# Swapping side chains on a minibinder for Dirigent protein 12

The target was Dirigent protein 12 from Arabidopsis thaliana.

Target sequence: YVPKSFDLKKPCKHFVLYLHNIAYDGDNAANATAATIVKPLGLGDHSFGELIIINNPVTLDQNYLSKPVARAQGFYFYNMKTNYNAWVAWTLVFNSTKHKGTFTIMDANPFGLQPARDLSIVGGTGDFLMTRGIATFKTKLTQGSKYFCVEMNIKLYECY

Starting binder sequence: SEEEYANMSEEQFEAVMQRALELLAKQYSAEGSSDEEDEEFEDLLRKMEKYGGMTPEDFQNLVIKYPSLSLEDMAKAILEDAKAEGIIAN

The predicted pose of the binder on its target:
């Protein structure tokens, strides 16, 4: 088998999504969509060893009041002592009139070192059957350690 | 109703805001909100603007400042912040 070359300028699907993460902090149970399930190990100053589970809303714009079009389900963990690197495994679940299906982003997310960083899209189901692609992440907003908004520029190169 | 909100007290404005925050949290939850709840949310945003002077943009910008609070405490913090910033009258 010889992999087919592809043109990075011509994704078969391209869209921009915004993930909103609201971490549980004891008082905000009604609002939180993410929770730390393994606390940091105290190695360095960048949360090494912290594991966070998520079921986060995903919207079409950065507006916090916008209704979600998808959910990001999965986890991320911090695995660098000297900078922030959040290794992610997020399945984006769509169940709308426009899209029904999932795709999964799974890669290192070194947001402490790179303002724009590319992450692998490693498969999908339904409308995204067996897809492959690149998600380019940019952090748009942080509010303390509990809220962040990430722009996810999605380019899919295998559409069936 | 329009009559109910035409002479809205600070306490009533806080209650409207707390209900809007509850609906927003439900909209963002895995359960999601119904079409009826979405319509109620949009109606509350209009009332906060018309009778309270808080635009949806102002509300959005204030909500994201207090992610660690309970919804009741968020409503109180947003109200006080909006008064201090001159977004709504004292």
């Amino acid at each position: 088998y010889v992999p087919k070359s592809f043109d990075l300028k011509k994704p078969c699907k391209h869209f921009v999504l915004y993930l909103h993460n609201i971490a549980y902090d004891g008082d905000n149970a009604a609002n939180a969509t993410a929770a730390t399930i393994v606390k940091p190990l105290g190695l360095g100053d960048h949360s090494f060893g912290e594991l966070i589970i998520i079921n986060n809303p995903v919207t079409l714009d950065q507006n916090y009041l916008s209704k979600p079009v998808a959910r990001a389900q999965g986890f991320y963990f911090y695995n660098m002592k000297t900078n922030y690197n959040a290794w992610v495994a997020w399945t984006l679940v769509f169940n709308s009139t426009k899209h029904k299906g999932t795709f999964t982003i799974m890669d290192a997310n070194p947001f402490g070192l790179q303002p724009a960083r590319d992450l692998s899209i490693v498969g999908g189901t339904g409308d995204f059957l067996m897809t492959r692609g690149i998600a380019t992440f940019k952090t748009k907003l942080t509010q303390g350690s509990k809220y962040f908004c990430v722009e996810m520029n999605i380019k899919l190169y295998e559409c069936y | 109703s329009e009559e109910e909100y035409a002479n809205m007290s600070e306490e009533q404005f806080e209650a409207v805001m707390q209900r809007a925050l509850e609906l927003l949290a439900k909209q963002y939850s895995a359960e999601g909100s119904s079409d009826e709840e979405d319509e109620e949310f949009e109606d509350l945003l209009r009332k906060m603007e018309k009778y309270g002077g808080m635009t949806p943009e102002d509300f959005q910008n204030l909500v994201i400042k207090y992610p660690s609070l309970s919804l009741e405490d968020m409503a109180k913090a947003i109200l006080e912040d909006a008064k201090a910033e001159g977004i709504i009258a004292n």

Every structure and binding outcome here was computed, with nothing measured experimentally.

## Round 1

Tyr28→Gly/Asp38→Glu/Ile64→Val gave a far poorer predicted binder, so the starting design remained the baseline. Binder Tyr28, on helix 2, had rested against target His20, Pro57, Tyr64 and Pro68. Asp38, on helix 3, had formed a salt bridge with target Lys67, and Ile64, on helix 4, had touched target Tyr64, Leu141 and Tyr147. The variant could not be placed reliably. Losing a large ring to helix-weakening glycine was a plausible cause, though no swap was isolated.

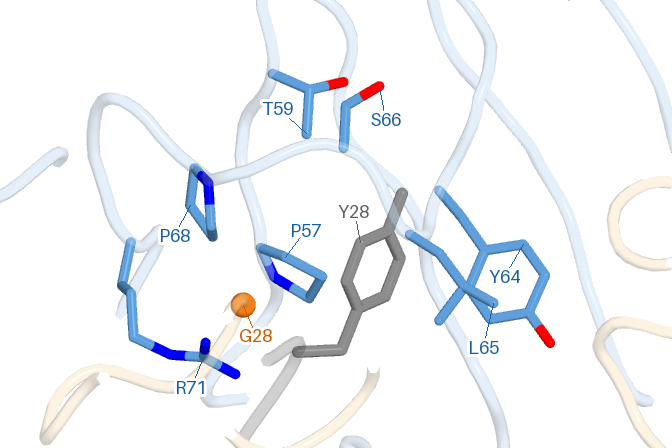
Tyr28→Gly, with the old side chain gray, the new residue orange, and target residues including Pro57, Tyr64 and Pro68 blue. Here and below, any dashes link polar atoms that lie close in one sampled model; the text counts only contacts that most of the models share.

## Round 2

Pro67→Val was predicted to be very helpful and entered the baseline. This binder loop position kept its backbone hydrogen bond to target Asn28, while its packing moved from target Lys146 and Tyr147 to Ile22. Binder Gln60 also gained a hydrogen bond to the backbone of target Tyr64, although binder Ser68 lost its bond to target Asp25. Reaching the nonpolar isoleucine may have seated the loop better.

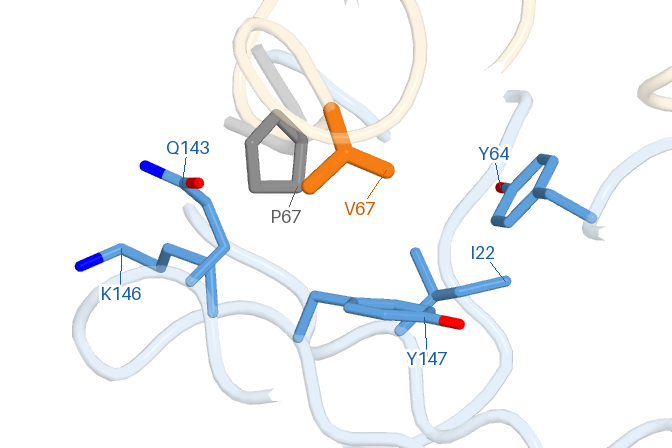
Pro67→Val beside target Ile22, Lys146 and Tyr147.

## Round 3

Gln27→Arg/Leu69→Gly was expected to make little difference and was not kept. On helix 2, glutamine had hydrogen-bonded to the backbone of target Leu65 and Ser66. Arginine retained the Leu65 bond and added packing against target Pro68, perhaps an even trade. Binder loop position 69 only grazed the target either way.

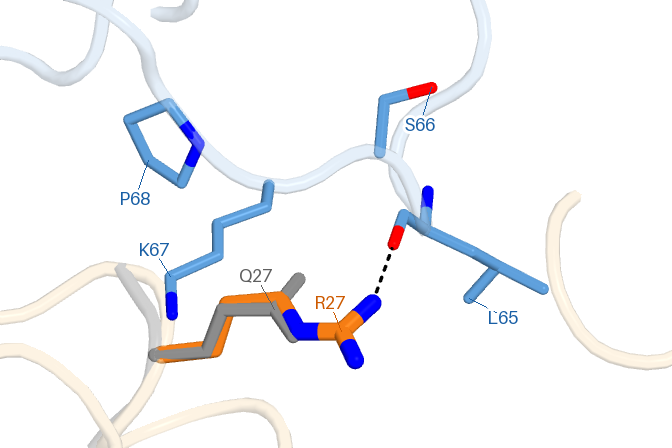
Gln27→Arg alongside target Leu65, Ser66, Lys67 and Pro68.

## Round 4

Ser68→Gly/Met74→Gln made a slightly better predicted binder, which became the baseline. In the binder loop, glycine gave up serine's packing against target Asp25 and Lys146. On helix 5, methionine had hardly reached target Asn31, whereas glutamine hydrogen-bonded to it. Pairing amides could explain the small gain, but the swaps were not separated.

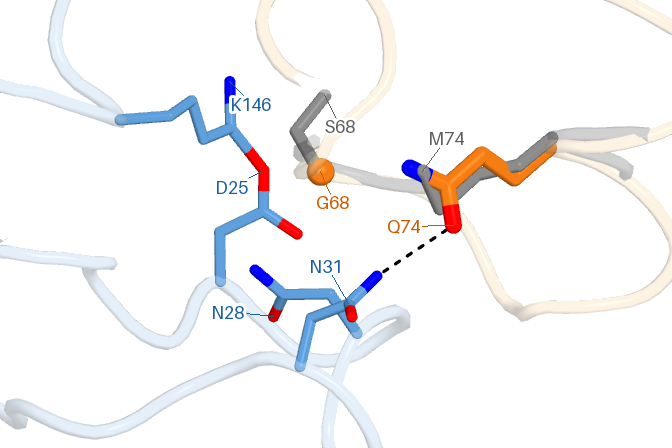
Ser68→Gly/Met74→Gln with target Asp25, Asn28, Asn31 and Lys146.

## Round 5

Ala30→Met/Gly68→Ala was expected to hurt, and both loop swaps were dropped. Methionine kept alanine's contact with target Arg71 and extended to Asn55, while the new methyl group at binder position 68 met target Lys146. These added contacts did not explain the decline.

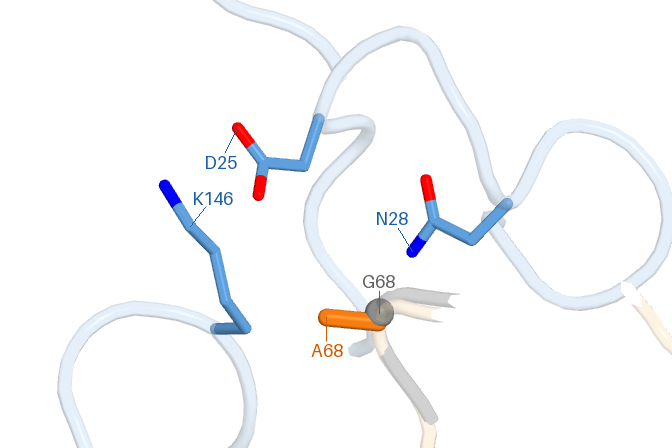
Gly68→Ala near target Asp25, Asn28 and Lys146.

## Round 6

Val67→Trp/Gly68→Asn/Leu69→Thr was predicted to be very harmful, leaving the baseline in place. Tryptophan abandoned valine's contacts with target Ile22 and Asn31 and lay against Ala23, Asp25, Asn28 and Tyr147 instead. Binder Asn68 made a backbone hydrogen bond with target Asp27, and binder Thr69 stayed peripheral. Binder Asp73 also came close to target Asp27. The bulky ring may have displaced the loop, sacrificing nonpolar packing and bringing negative charges together.

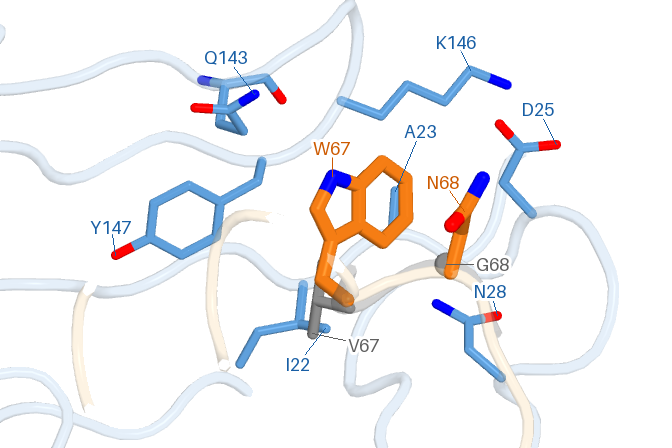
Val67→Trp/Gly68→Asn among target Ile22, Ala23, Asp25, Asn28 and Tyr147.

## Round 7

Ala25→Trp/Asp38→Glu/Leu69→Asn produced a much poorer predicted binder and was discarded. Alanine on helix 2 had only brushed the target, whereas tryptophan pressed against target Ile22 and Asn31. Glutamate preserved the salt bridge to target Lys67, and binder position 69 remained marginal. Binder Leu24 lost target Tyr64, and binder Gln27 lost its bond to target Ser66, suggesting that the ring had nudged helix 2 out of position.

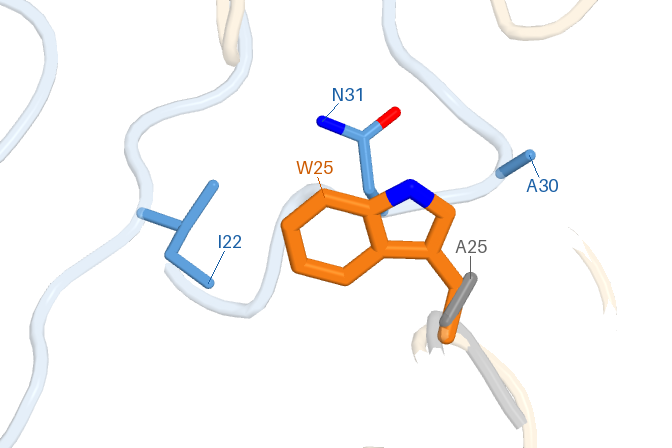
Ala25→Trp next to target Ile22, Ala30 and Asn31.

## Round 8

Tyr28→Met/Asp38→Tyr/Val67→Leu was expected to help, and all three swaps joined the baseline. Methionine lost the ring's contacts with target His20 and Ile22 and its side-chain hydrogen bonds, but still lay against target Pro57, Tyr64 and Pro68. Binder Tyr38 packed against target Lys67, whose salt bridge passed to binder Asp35.

Leucine kept valine's contacts and also reached target Tyr64 and Tyr147. Aliphatic side chains generally sit well against such rings, but the gain could not be assigned to any single swap.

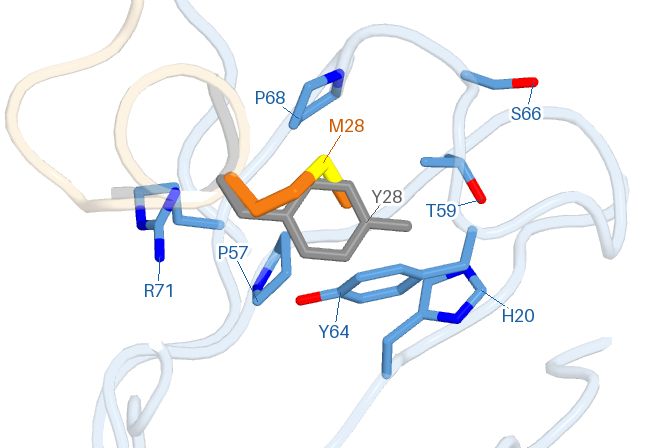
Tyr28→Met with target His20, Pro57, Tyr64, Pro68 and Arg71.

## Round 9

Glu42→Lys/Pro56→Ser/Ala75→Lys was predicted to be slightly helpful and was carried forward. Binder positions 42 and 75, on helices 3 and 5, had no lasting target contact before or after. Position 56, on helix 4, merely skimmed target Leu65 in both forms. The contacts offered no explanation for the gain.

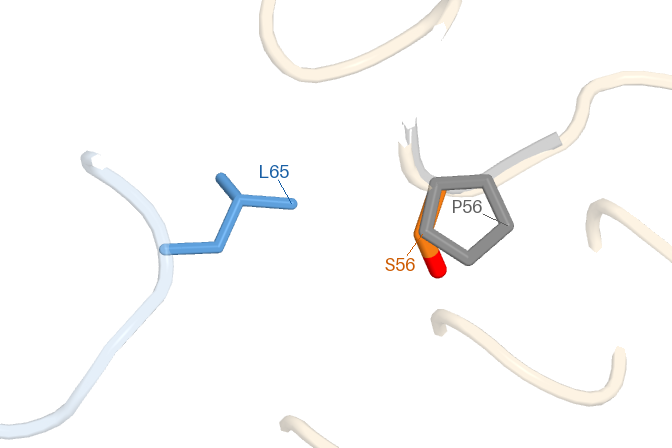
Pro56→Ser near target Leu65.

## Round 10

Ala25→Phe/Ser29→Trp/Lys65→Thr was expected to hurt badly, so the baseline stood. Phenylalanine leaned on target Ala30, which alanine had scarcely touched. In the loop after helix 2, tryptophan kept serine's backbone bond to target Arg71 and added contacts with target Ala30, Ala32 and Thr33. On helix 4, threonine replaced packing against target Gln143 with a hydrogen bond. Despite the new contacts, this stretch of small target residues may have accommodated large rings poorly.

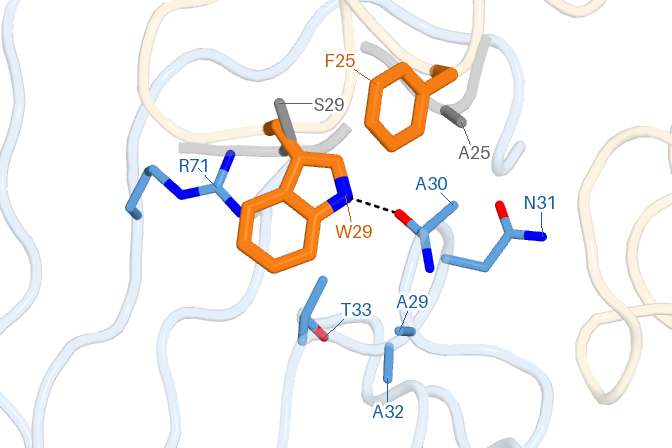
Ala25→Phe/Ser29→Trp by target Ala30, Ala32, Thr33 and Arg71.

## Round 11

Tyr38→Trp/Leu67→Val was predicted to be harmless but no improvement, and was left out. Either aromatic ring could lie against target Lys67. Valine held on to target Ile22 and Asn28 while losing Asn31, Tyr64 and Tyr147, which suggested that leucine's extra reach was dispensable here.

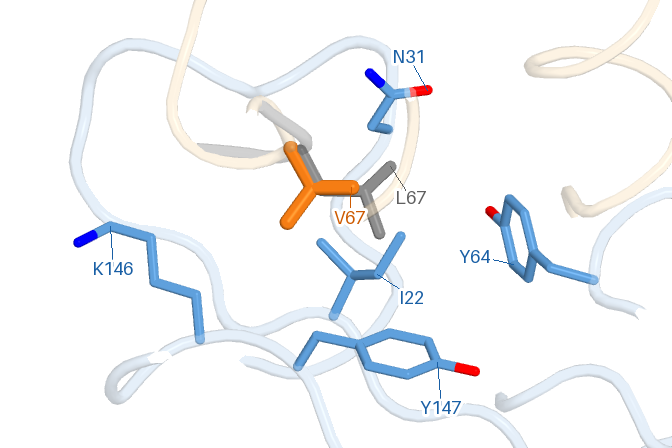
Leu67→Val with target Ile22, Asn31, Tyr64 and Tyr147.

## Round 12

Gln27→Tyr/Lys65→Ser/Leu67→Asp yielded a far poorer predicted binder and was rejected. No dependable complex emerged, so the new contacts were unknown. Previously, glutamine had bonded to the target backbone, lysine had touched target Gln143, and leucine had sat among target Ile22, Tyr64 and Tyr147. Putting a carboxylate into that largely nonpolar patch was probably costly, although the other swaps may have contributed.

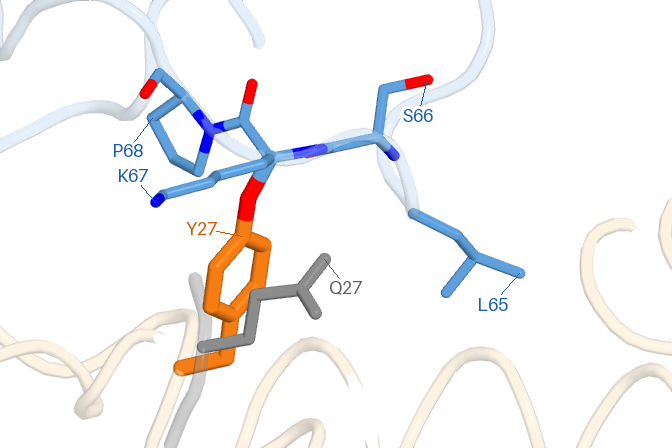
Gln27→Tyr with target Leu65, Ser66, Lys67 and Pro68.

## Round 13

Ala6→Glu/Ala30→Pro/Gly52→Gln was expected neither to help nor to hurt, and the baseline was unchanged. Binder positions 6 and 52, on helices 1 and 3, made no persistent target contact in either form. Proline kept alanine's packing against target Arg71 and added Asn55, so this binder loop apparently tolerated a compact, rigid residue.

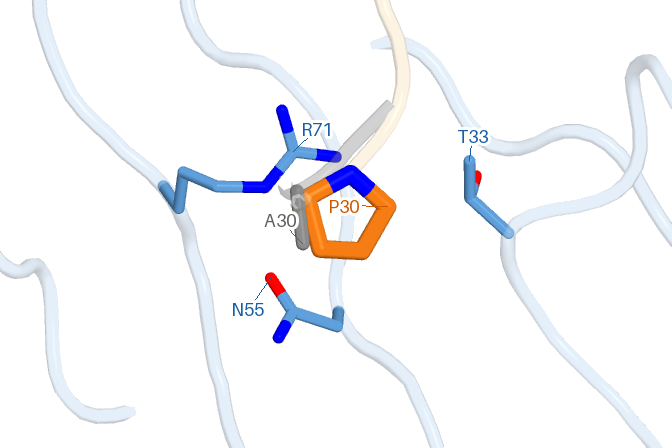
Ala30→Pro beside target Thr33, Asn55 and Arg71.

## Round 14

Met28→Val/Ser29→Trp/Ile64→Met was predicted to be strongly harmful and went no further. The shorter valine no longer reached target Pro68, while tryptophan added packing and hydrogen bonds at target Ala29 and Ala30. Methionine at binder position 64 kept target Leu141 and Tyr147 but lost Tyr64 and Gln143. Binder Leu67 lost target Tyr64 too, so looser packing around that ring was one plausible cause.

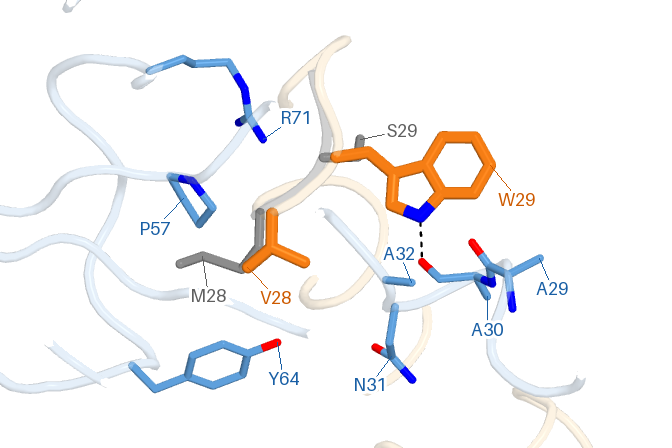
Met28→Val/Ser29→Trp among target Ala29, Ala30, Pro57, Tyr64 and Arg71.

## Round 15

Met28→Lys/Leu67→Pro/Asp81→Ser gave a comparable predicted binder and was not adopted. Lysine still packed against target Pro57 and Tyr64, trading Pro68 for hydrogen bonds to the target backbone. Binder position 81, on helix 5, had no stable contact either way. Proline lost target Asn31 and Tyr64 and gained Lys146, but unlike the starting proline it touched target Ile22. That contact may have mattered more than which residue supplied it.

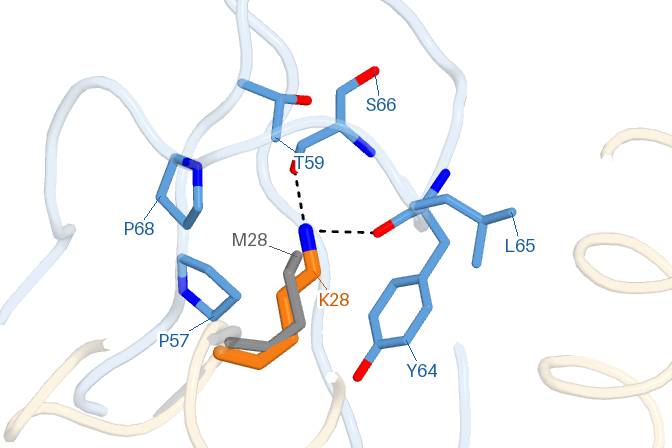
Met28→Lys near target Pro57, Tyr64, Ser66 and Pro68.

## Round 16

Met28→Lys alone was predicted to be harmless, with no gain, so methionine stayed. Contact with target Pro68 again gave way to hydrogen bonds with the backbone of target Tyr64 and Ser66. Lysine's hydrocarbon stem presumably stood in for methionine against target Pro57 and Tyr64, while backbone carbonyls satisfied its charged tip.

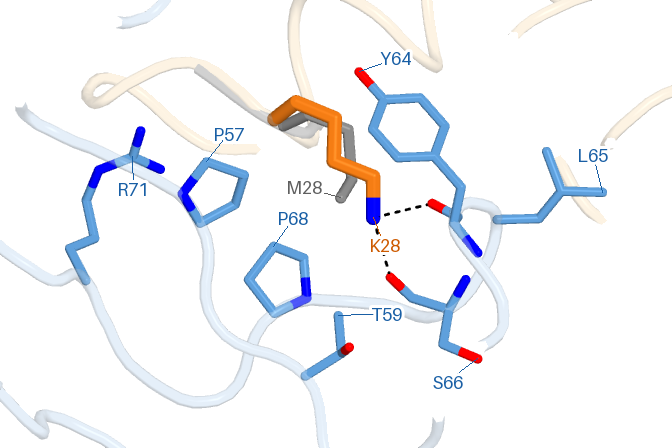
Met28→Lys with target Pro57, Tyr64, Ser66 and Arg71.

## Round 17

With Gln60→Asn/Leu67→Val/Gly68→Ser, little change in binding was expected, and the baseline held. On helix 4, the shorter asparagine lost packing against target Asn63 and Tyr64 but added a hydrogen bond to the backbone of target Leu65. Valine again covered less than leucine while keeping target Ile22, and serine bonded to target Asp25. The polar gains may have offset the lost packing.

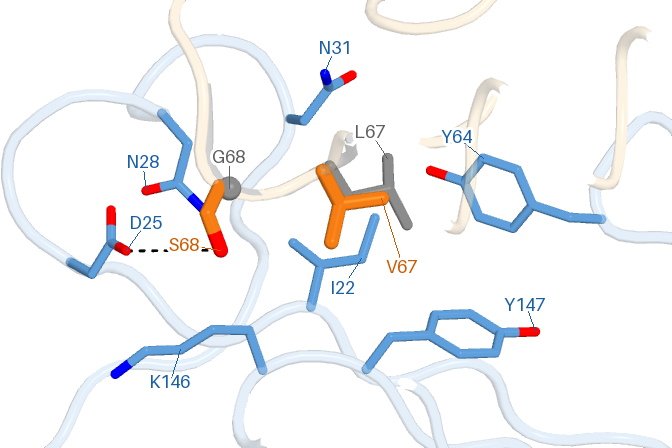
Leu67→Val/Gly68→Ser alongside target Ile22, Asp25, Asn28 and Tyr64.

## Round 18

Ala6→Glu/Met28→Arg/Ala30→Asp made a poorer predicted binder and was set aside. Binder position 6 remained out of steady contact. Arginine preserved methionine's packing and bonded to the backbone of target Tyr64 and Ser66, though binder Gln27 lost its own bond to that serine. Aspartate gave up alanine's packing against target Arg71 without forming a salt bridge. Either loss could have mattered, and a nearby opposite charge did not guarantee pairing.

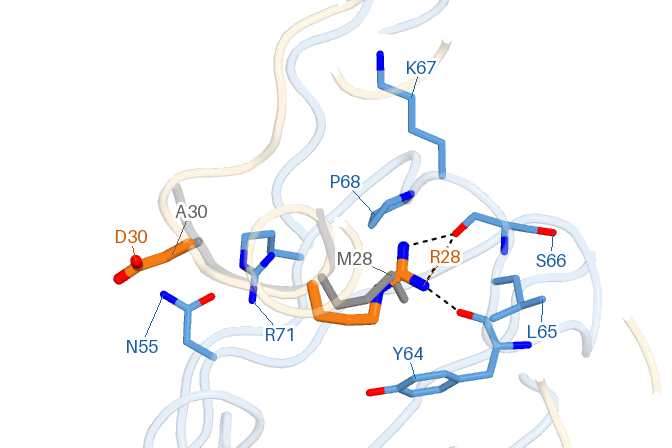
Met28→Arg/Ala30→Asp with target Asn55, Tyr64, Ser66 and Arg71.

## Round 19

Gln27→Met/Ser29→Gly/Leu67→Val was predicted to be roughly neutral and was not retained. Methionine lacked glutamine's hydrogen bonds but packed against target Lys67 and Pro68. Glycine kept the backbone bond to target Arg71, which required no side chain, although binder Ala30 lost its contact there. Valine's smaller footprint still included target Ile22, which apparently sufficed.

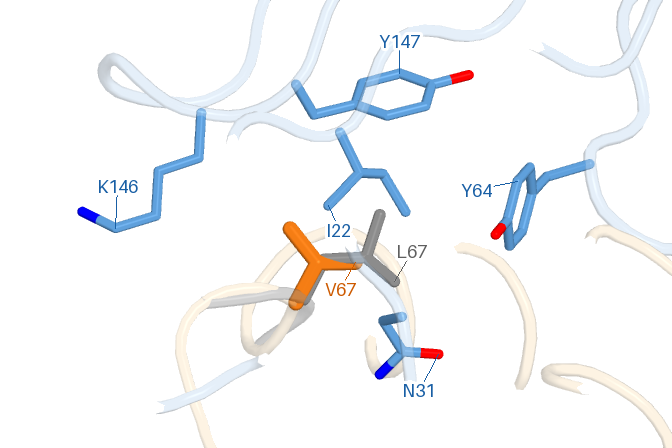
Leu67→Val beside target Ile22, Asn31, Tyr64 and Tyr147.

## The final design and what the target wants

The best design was the baseline from round 9, a far better predicted binder than the start. It carried Tyr28→Met/Asp38→Tyr/Glu42→Lys/Pro56→Ser/Pro67→Leu/Ser68→Gly/Met74→Gln/Ala75→Lys.

Final binder sequence: SEEEYANMSEEQFEAVMQRALELLAKQMSAEGSSDEEYEEFKDLLRKMEKYGGMTSEDFQNLVIKYLGLSLEDQKKAILEDAKAEGIIAN

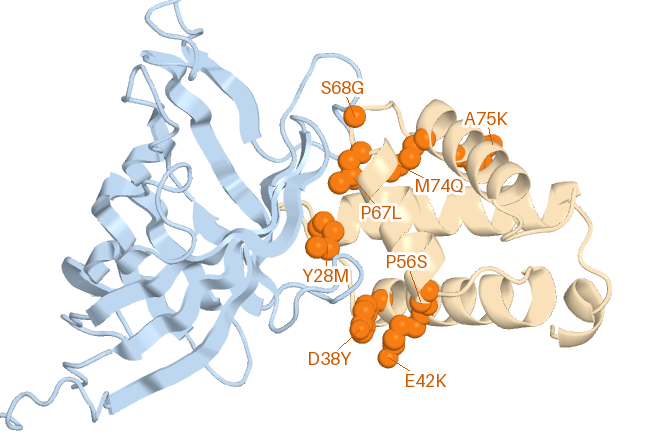
The whole final complex, with the target pale blue, the binder pale orange, and side chains that differ from the start as orange spheres.

The predictions favored a mostly hydrophobic cradle around target Tyr64 and Leu65. In the confidently modelled final complex, it included binder Leu24, Met28, Phe41, Leu45, Phe59, Gln60, Val63 and Ile64, most of which were never varied. Binder position 28 did well with a long side chain, methionine or lysine, lying against target Pro57 and Tyr64. Position 67 favored a modest nonpolar residue, such as valine or leucine, that reached target Ile22 while its backbone bonded to target Asn28.

Around that core, binder Asp35 and Tyr38 offered target Lys67 a negative charge and a ring, and binder Gln74 offered target Asn31 an amide. Small residues suited binder positions 25, 29, 30 and 68.

The predictions disfavored designs with large aromatics at binder positions 25, 29 or 67, aspartate at 30 or 67, glycine or valine at 28, or a replacement for Ile64. Each of those swaps came with others, so the warnings are tentative. Extra contacts often accompanied poorer predicted binding, and preserving the packing on target Ile22 and Tyr64 appeared more valuable than adding bulk around it.